# Mutations in a minibinder against Burkholderia immunity protein 10

The target is immunity protein 10 of a polymorphic toxin system from Burkholderia.

Target sequence: MDFRFFADVATYTVDDGIHVVGFADRDPPISYVILQRGVEDDEQDQALGHDTYYMEVCENGVAGYGGVESVSWRGEMLNIELAPDAAWAEGLGLVTIVVRATDGLEQVKQGLAAIFSGTPTRLRVD

Starting binder sequence: MELTEEKILRLAKRLVIHIVFQFGLNPEEKEETVEKIAELFRQGKEQNEILSIMKALWREIRR

Folding the sequences together gives this model.
């Protein structure tokens, strides 16, 4: 299954020691993706599998830790491929975000690098 | 596995982000929501259940 939307909102913040990258169609959002990851991990995070990113796709309940195979941002097209075995994704295989937002994109790209740092996710940001 | 209070707070701070993003919480509302999320973790609820509960709550508040 594939999901696609146009993002007029793209943000990166560090909030209470958490990297947060968000894409949304509008404010308030109807279609969105949120990626987040703690700046630091401890032994309990590692033991629970919380030493990685957490992703949410829209309200109705597709959210979980890990499971992103690749992120490719080329021009306006941001493609997020989800692993076939990511149970939380509920059969979602590809999220395509057409990034129409123009402000702060370098920071957003830095945020994606921080979120996926040290993970197996293939990240390509042009 | 039993969560420490420190871990519960960290999880709540991570999860509240999704509520802030969707509903536009001010700092006071965010802090209150963190505390509610922490209590739900103490009750043994899982993250996706908590997210659903908190979204239903804030949808009602913003109605």
């Amino acid at each position: 299954m594939d999901f696609r939307f146009f993002a007029d909102v793209a943000t990166y913040t560090v909030d209470d020691g958490i990297h947060v990258v968000g894409f949304a169609d509008r404010d308030p959002p109807i279609s969105y993706v949120i990626l987040q990851r703690g700046v630091e991990d401890d032994e309990q995070d590692q033991a629970l599998g919380h030493d990685t990113y957490y992703m949410e796709v829209c309200e109705n309940g597709v959210a979980g830790y890990g499971g992103v195979e690749s992120v490719s941002w080329r021009g306006e097209m941001l493609n997020i491929e989800l692993a076939p075995d990511a149970a939380w994704a509920e059969g979602l295989g590809l999220v395509t975000i057409v990034v129409r937002a123009t402000d702060g994109l370098e920071q957003v790209k830095q945020g994606l690098a921080a979120i996926f740092s040290g993970t197996p996710t293939r990240l390509r940001v042009d | 596995m039993e969560l420490t209070e420190e871990k519960i707070l960290r999880l709540a701070k991570r999860l509240v982000i999704h509520i802030v993003f969707q509903f536009g919480l001010n700092p006071e509302e965010k802090e209150e929501t963190v505390e509610k999320i922490a209590e739900l973790f103490r009750q043994g609820k899982e993250q996706n259940e908590i997210l659903s509960i908190m979204k239903a709550l804030w949808r009602e508040i913003r109605r």

All structures and binding outcomes here are computed predictions, with no affinity measurements behind them.

## The target's strands and acidic helix

Step 1 mutates binder Phe21 to Ile and Arg59 to Tyr, and predicted affinity falls sharply. In the starting design, Phe21 of helix 1 lies against target Gly22, Ala24, Pro29, Tyr32 and Ile34, while Arg59 of helix 3 forms a salt bridge with target Glu59. The variant cannot be placed reliably on the target, and the cost cannot be divided between the lost ring and the lost charge.

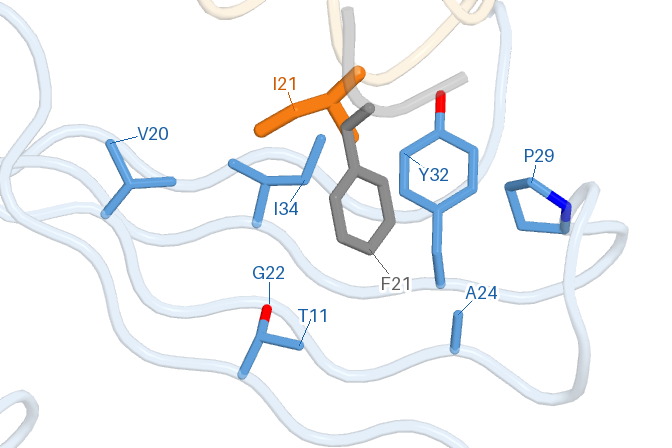
Binder Phe21 to Ile near target Ala24, Pro29, Tyr32 and Ile34, with the old side chain gray, the new one orange and target residues blue. Only one of the repeated predictions is pictured each time, with dashes for its possible hydrogen bonds; the text goes by what most predictions agree on, which may be fewer bonds.

Step 2 combines His18 to Lys with Phe21 to Val and also ranks far lower. Binder His18 normally packs against target Ile34, Tyr54 and Glu56 and hydrogen-bonds to the last. Again the binding mode is uncertain. Both steps shrink Phe21, suggesting that this shallow patch needs a broad ring, although neither isolates that mutation.

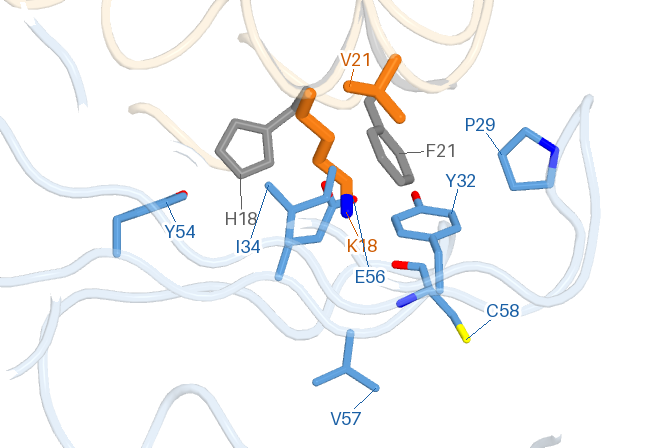
Binder His18 to Lys and Phe21 to Val, overlaid on the earlier pose near target Tyr32, Ile34, Tyr54 and Glu56.

In step 3, Lys55 to Tyr is predicted to weaken binding. The helix 3 lysine hydrogen-bonds to target Tyr32 and pairs with Glu56. Tyrosine hydrogen-bonds to both and packs against target Glu56 and Glu59, but gives up the salt bridge. The binder also loses bonds from Gln22 to target Tyr32, Arg14 to the Thr52 backbone and Lys30 to Asp16, which together may outweigh the added packing.

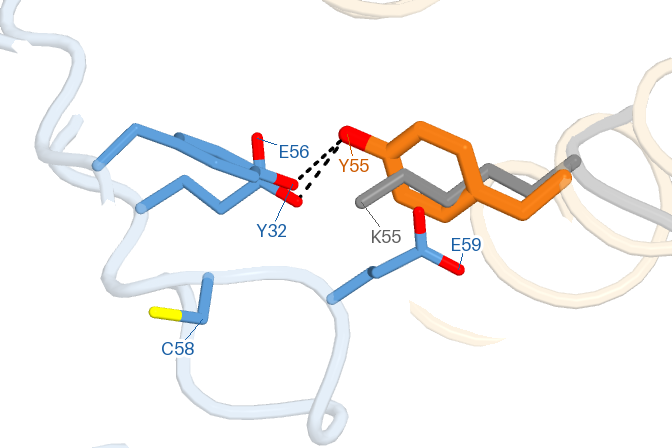
Binder Lys55 to Tyr beside target Tyr32, Glu56 and Glu59.

Step 4 mutates Lys7 to Tyr, and predicted affinity rises. Near the start of helix 1, the lysine touches target Gln44 and His50, hydrogen-bonding to His50 and forming a salt bridge with Asp45. The tyrosine ring lies along Gln44, Asp45 and Leu48 of the target's helix and hydrogen-bonds to Asp45 and His50. Binder Arg14 now supplies a salt bridge to that aspartate, so the design appears to gain packing while still satisfying the charge. This variant becomes the running best.

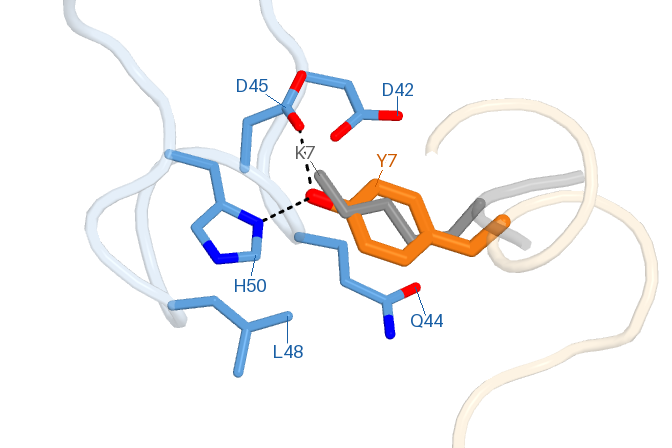
Binder Lys7 to Tyr among target Gln44, Asp45, Leu48 and His50.

Step 5 repeats Lys55 to Tyr on this background and ranks about level with the running best. The tyrosine makes the same contacts as before, and binder Gln22 again loses its hydrogen bond to target Tyr32. The gains and losses seem to cancel here, and Lys55 stays.

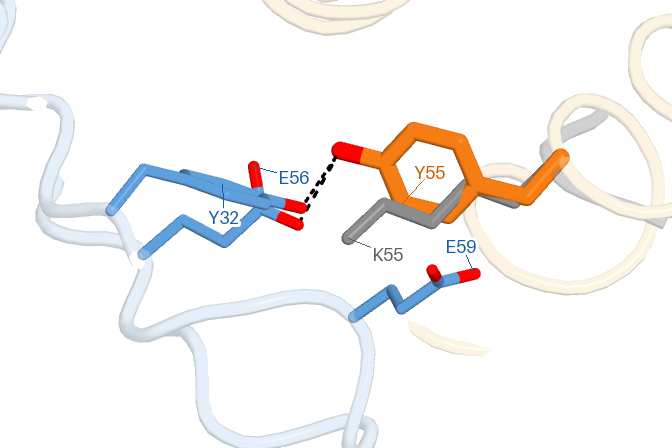
Binder Lys55 to Tyr with target Tyr32, Glu56 and Glu59.

Step 6 pairs Leu51 to Lys with Lys55 to Glu, which is predicted to weaken binding greatly. Binder Leu51 rests on target Tyr54, whereas Lys51 forms a salt bridge with Glu56 instead. Glu55 puts a negative charge beside that same glutamate, and helix 3 loses its hydrogen bonds to target Tyr65 and the Ala63 backbone. Repulsion and lost packing are both plausible causes.

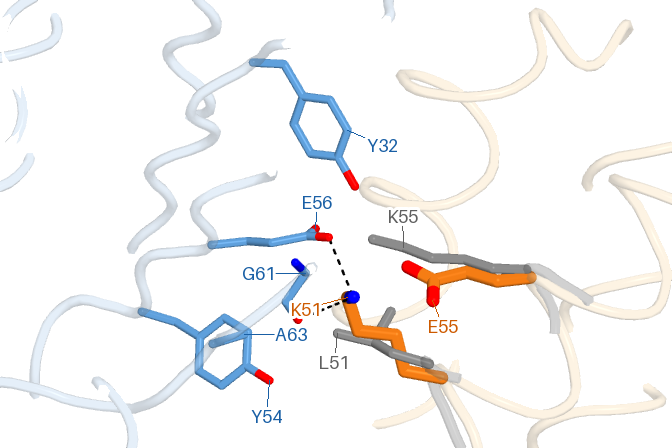
Binder Leu51 to Lys and Lys55 to Glu near target Tyr32, Tyr54 and Glu56.

## Around target Gln36, Asp45 and His50

In step 7, Tyr7 to Phe ranks far lower. The ring still covers target Gln44, Asp45 and Leu48, but the hydrogen bonds to Asp45 and His50 disappear. Since only the hydroxyl is removed, those polar contacts probably account for much of the tyrosine's value.

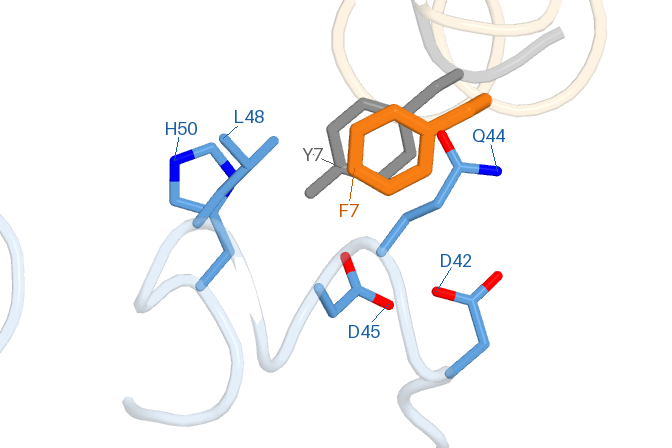
Binder Tyr7 to Phe beside target Gln44, Asp45, Leu48 and His50.

Step 8 mutates Arg14 to Lys and His18 to Phe, and predicted affinity drops steeply. Binder Lys14 keeps the packing on target Ile18 and the backbone hydrogen bond to Gln36, but lacks arginine's salt bridge with Asp45. Phe18 occupies histidine's site yet cannot hydrogen-bond to target Gln36 or Glu56. Either loss could contribute, as both replacements resemble the originals in shape while shedding polar contacts.

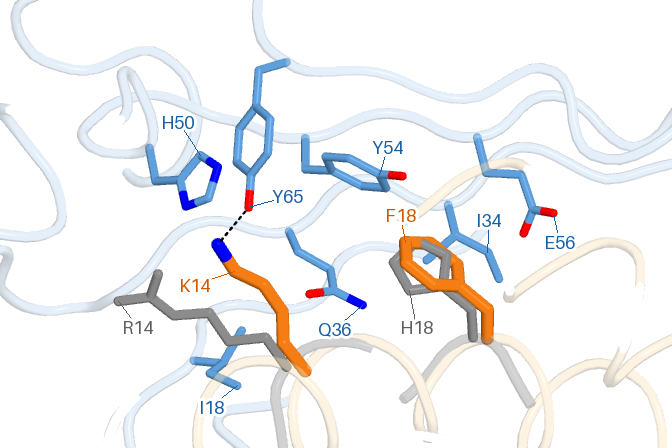
Binder Arg14 to Lys and His18 to Phe near target Ile18, Ile34, Gln36, Tyr54 and Glu56.

Step 9, Leu15 to Tyr, leaves predicted affinity essentially unchanged. Both helix 1 side chains rest on target Tyr54. The new hydroxyl bonds to target Tyr65, but binder Gln47 loses its hold on that residue, so one partner largely replaces another. Leu15 is retained.

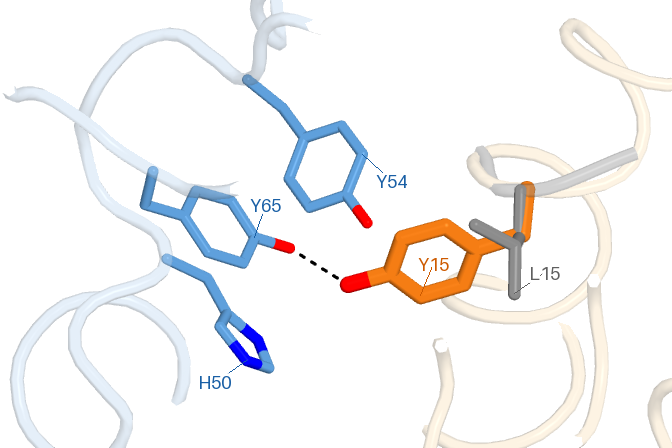
Binder Leu15 to Tyr beside target Tyr54 and Tyr65.

In step 10, Arg14 to Tyr is predicted to weaken binding. The ring packs more widely, adding target Gln36, Arg37, Tyr54 and Tyr65, and bonds to the Gln36 backbone. The salt bridge with target Asp45 is lost, however. Together with step 8, this suggests that arginine's long reach and positive charge suit the site better than extra bulk.

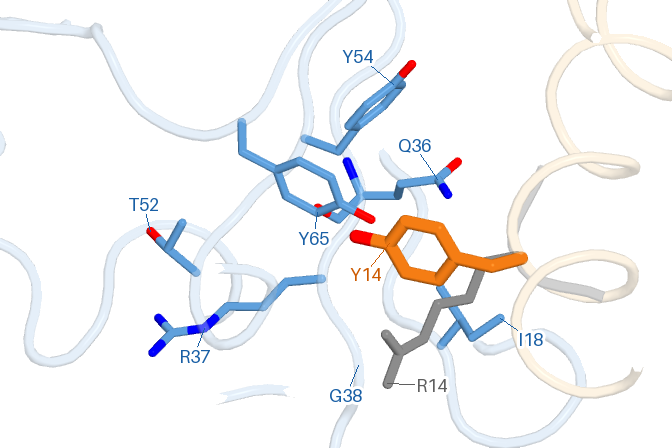
Binder Arg14 to Tyr among target Ile18, Gln36, Arg37, Tyr54 and Tyr65.

Step 11 mutates Tyr7 to Gln and ranks far lower. Glutamine touches only target Gln44, losing the packing on Asp45 and Leu48 and the hydrogen bonds to Asp45 and His50. Polarity alone seems insufficient, perhaps because the ring is what positions the hydroxyl.

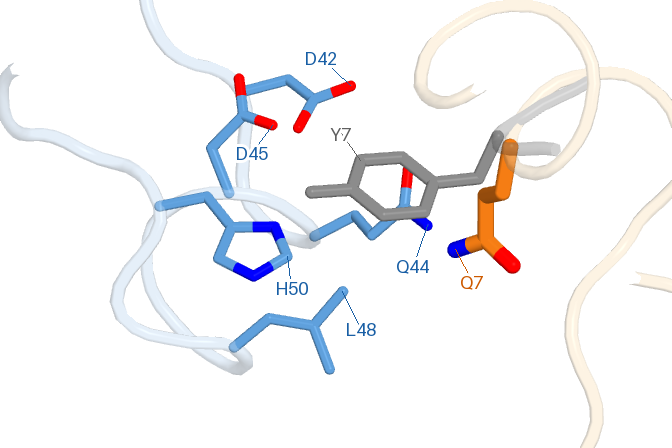
Binder Tyr7 to Gln near target Gln44, Asp45, Leu48 and His50.

Step 12 combines Leu11 to Lys with Val34 to Phe, and predicted affinity falls markedly. Binder Lys11 keeps leucine's packing on target His50 and adds hydrogen bonds to His50 and Tyr65, but Tyr7 and Arg14 both lose their bonds to target Asp45. Binder position 34, in helix 2, has no lasting target contact with either side chain. Disruption around Asp45 may be responsible, though the phenylalanine could also strain the binder's fold.

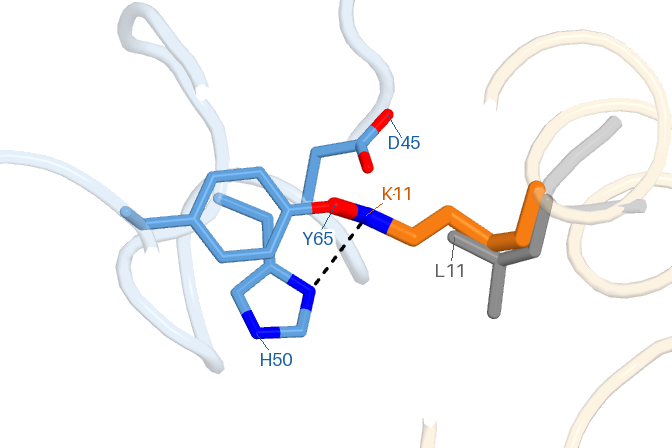
Binder Leu11 to Lys near target Asp45, His50 and Tyr65.

## The sheet face and its edges

In step 13, Ile17 to Val is predicted to strengthen binding. The isoleucine lies on target Ile18 and Val20, whereas valine contacts Asp15, Val20 and Gln36. Binder Arg14 gains a hydrogen bond to the target Glu40 backbone, and binder His18 now packs against Gln36. The smaller side chain may let helix 1 settle more snugly on the sheet. Val17 joins Tyr7 in the running best.

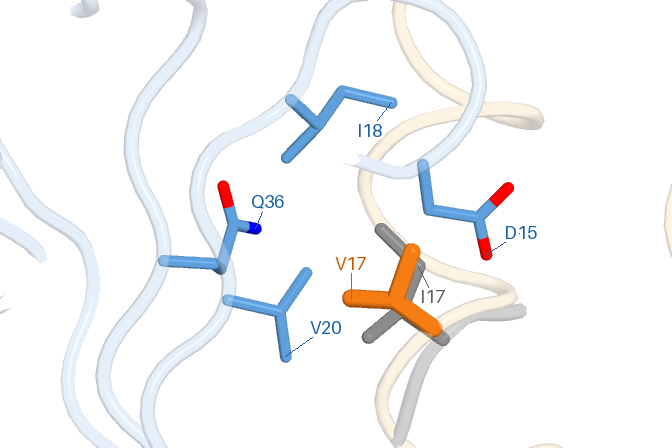
Binder Ile17 to Val among target Asp15, Ile18, Val20 and Gln36.

Step 14 mutates Leu15 to Phe, with no appreciable change in rank. The ring packs on target Tyr54 as leucine does. Binder Arg14 trades its bonds to target Asp45 and the Glu40 backbone for contacts with Gln36 and the His50 backbone, suggesting that arginine can compensate for losing that salt bridge. Leu15 again stays.

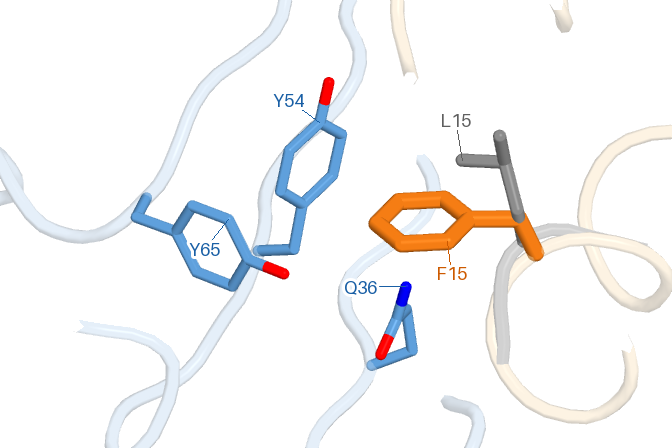
Binder Leu15 to Phe near target Gln36, Tyr54 and Tyr65.

Step 15 introduces Gln22 to Val together with Lys55 to Tyr, and predicted affinity rises. At the end of helix 1, valine gives up glutamine's hydrogen bond to target Tyr32 but packs against both Tyr32 and Pro29. Binder Tyr55 again hydrogen-bonds to target Tyr32 and Glu56 and lies against Glu56 and Glu59. Tyr55 alone cost Gln22 its bond in steps 3 and 5, so a nonpolar neighbour may suit it better. Val22 is not tested alone, so the gain is assigned to the pair, and both are carried forward.

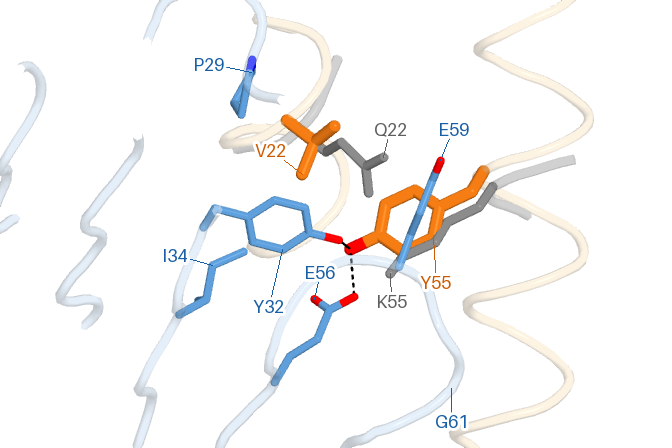
Binder Gln22 to Val and Lys55 to Tyr around target Pro29, Tyr32, Glu56 and Glu59.

In step 16, Met1 to Leu ranks about the same, and methionine is kept. Either residue at the binder's N-terminus touches target Leu48, a hydrophobic contact that appears insensitive to their difference in shape.

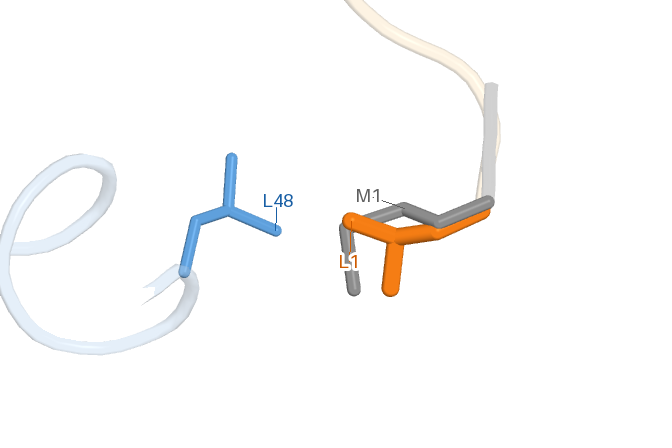
Binder Met1 to Leu beside target Leu48.

## Around target Tyr54 and Tyr65

Step 17, Gln47 to Pro, has little effect on predicted affinity and is not adopted. Early in helix 3, glutamine packs on target Tyr54 and Tyr65 and hydrogen-bonds to the latter, while proline contacts only Tyr54. Binder Arg10 also loses its salt bridge with target Asp42, although a new backbone hydrogen bond from binder Asn48 to Tyr54 may offset these losses.

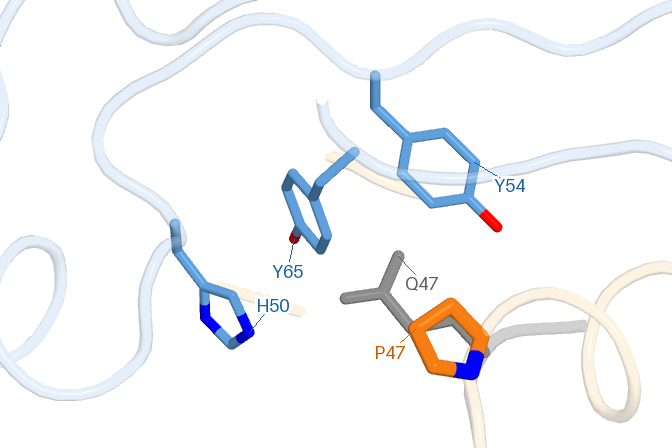
Binder Gln47 to Pro near target Tyr54 and Tyr65.

Step 18 mutates His18 to Asn and is predicted to weaken binding. Asparagine preserves the hydrogen bonds to target Gln36 and Glu56 and still touches Ile34, but no longer packs on Gln36 or Tyr54. Binder Val17 also loses contact with Gln36. Histidine therefore seems useful for filling space as well as for hydrogen bonding.

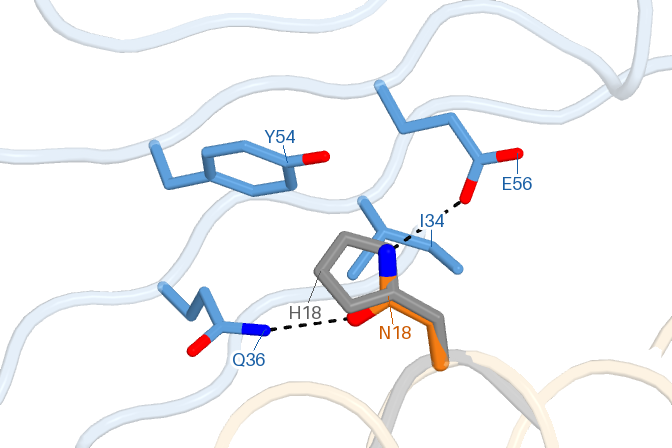
Binder His18 to Asn among target Ile34, Gln36, Tyr54 and Glu56.

In step 19, Gln47 to Met ranks level with the running best, which is retained. Methionine packs against target Tyr54 and Tyr65 without the hydrogen bond to Tyr65. As with proline, that bond appears dispensable.

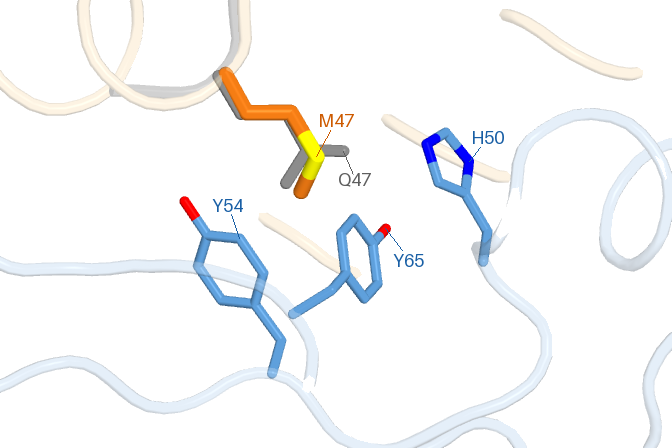
Binder Gln47 to Met beside target Tyr54 and Tyr65.

## What the predictions favor at this interface

The best design is that of step 15, carrying Lys7 to Tyr, Ile17 to Val, Gln22 to Val and Lys55 to Tyr. It ranks far higher than the starting binder, and its interface is modelled with confidence.

Final binder sequence: MELTEEYILRLAKRLVVHIVFVFGLNPEEKEETVEKIAELFRQGKEQNEILSIMYALWREIRR

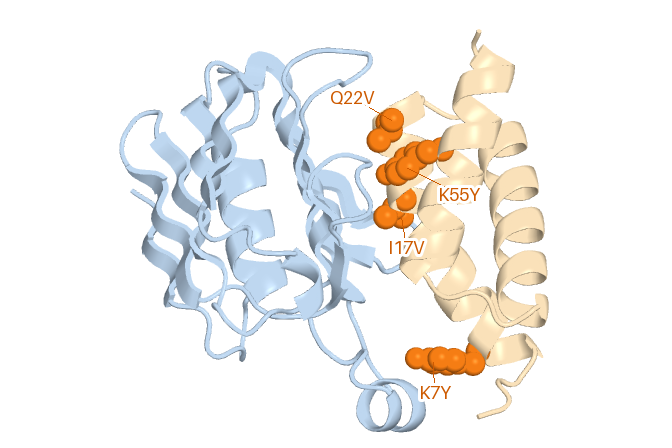
The final complex, with the target pale blue, the binder pale orange and the side chains that differ from the start as orange spheres.

The predictions favor a helix 1 that combines packing with well-placed polar groups. Binder position 7 does best with tyrosine, its ring against the target's helix and its hydroxyl reaching target Asp45 and His50. Position 14 favors arginine near that acidic region, and position 18 favors histidine, which both packs on the sheet and bonds to target Gln36 and Glu56. Position 17 prefers valine to isoleucine. Phe21 is worth keeping over target Gly22, Ala24 and Ile34, though the evidence comes from double mutations.

Around target Tyr32, the predictions favor binder Val22 and Tyr55 together. Binder positions 1, 15 and 47 tolerate the substitutions tried. The changes to avoid are removing the hydroxyl at position 7 and exchanging Arg14 or His18 for residues that keep only part of their function. Less certainly, the same applies to shrinking Phe21, putting lysine at position 11 and placing an acidic side chain beside target Glu56.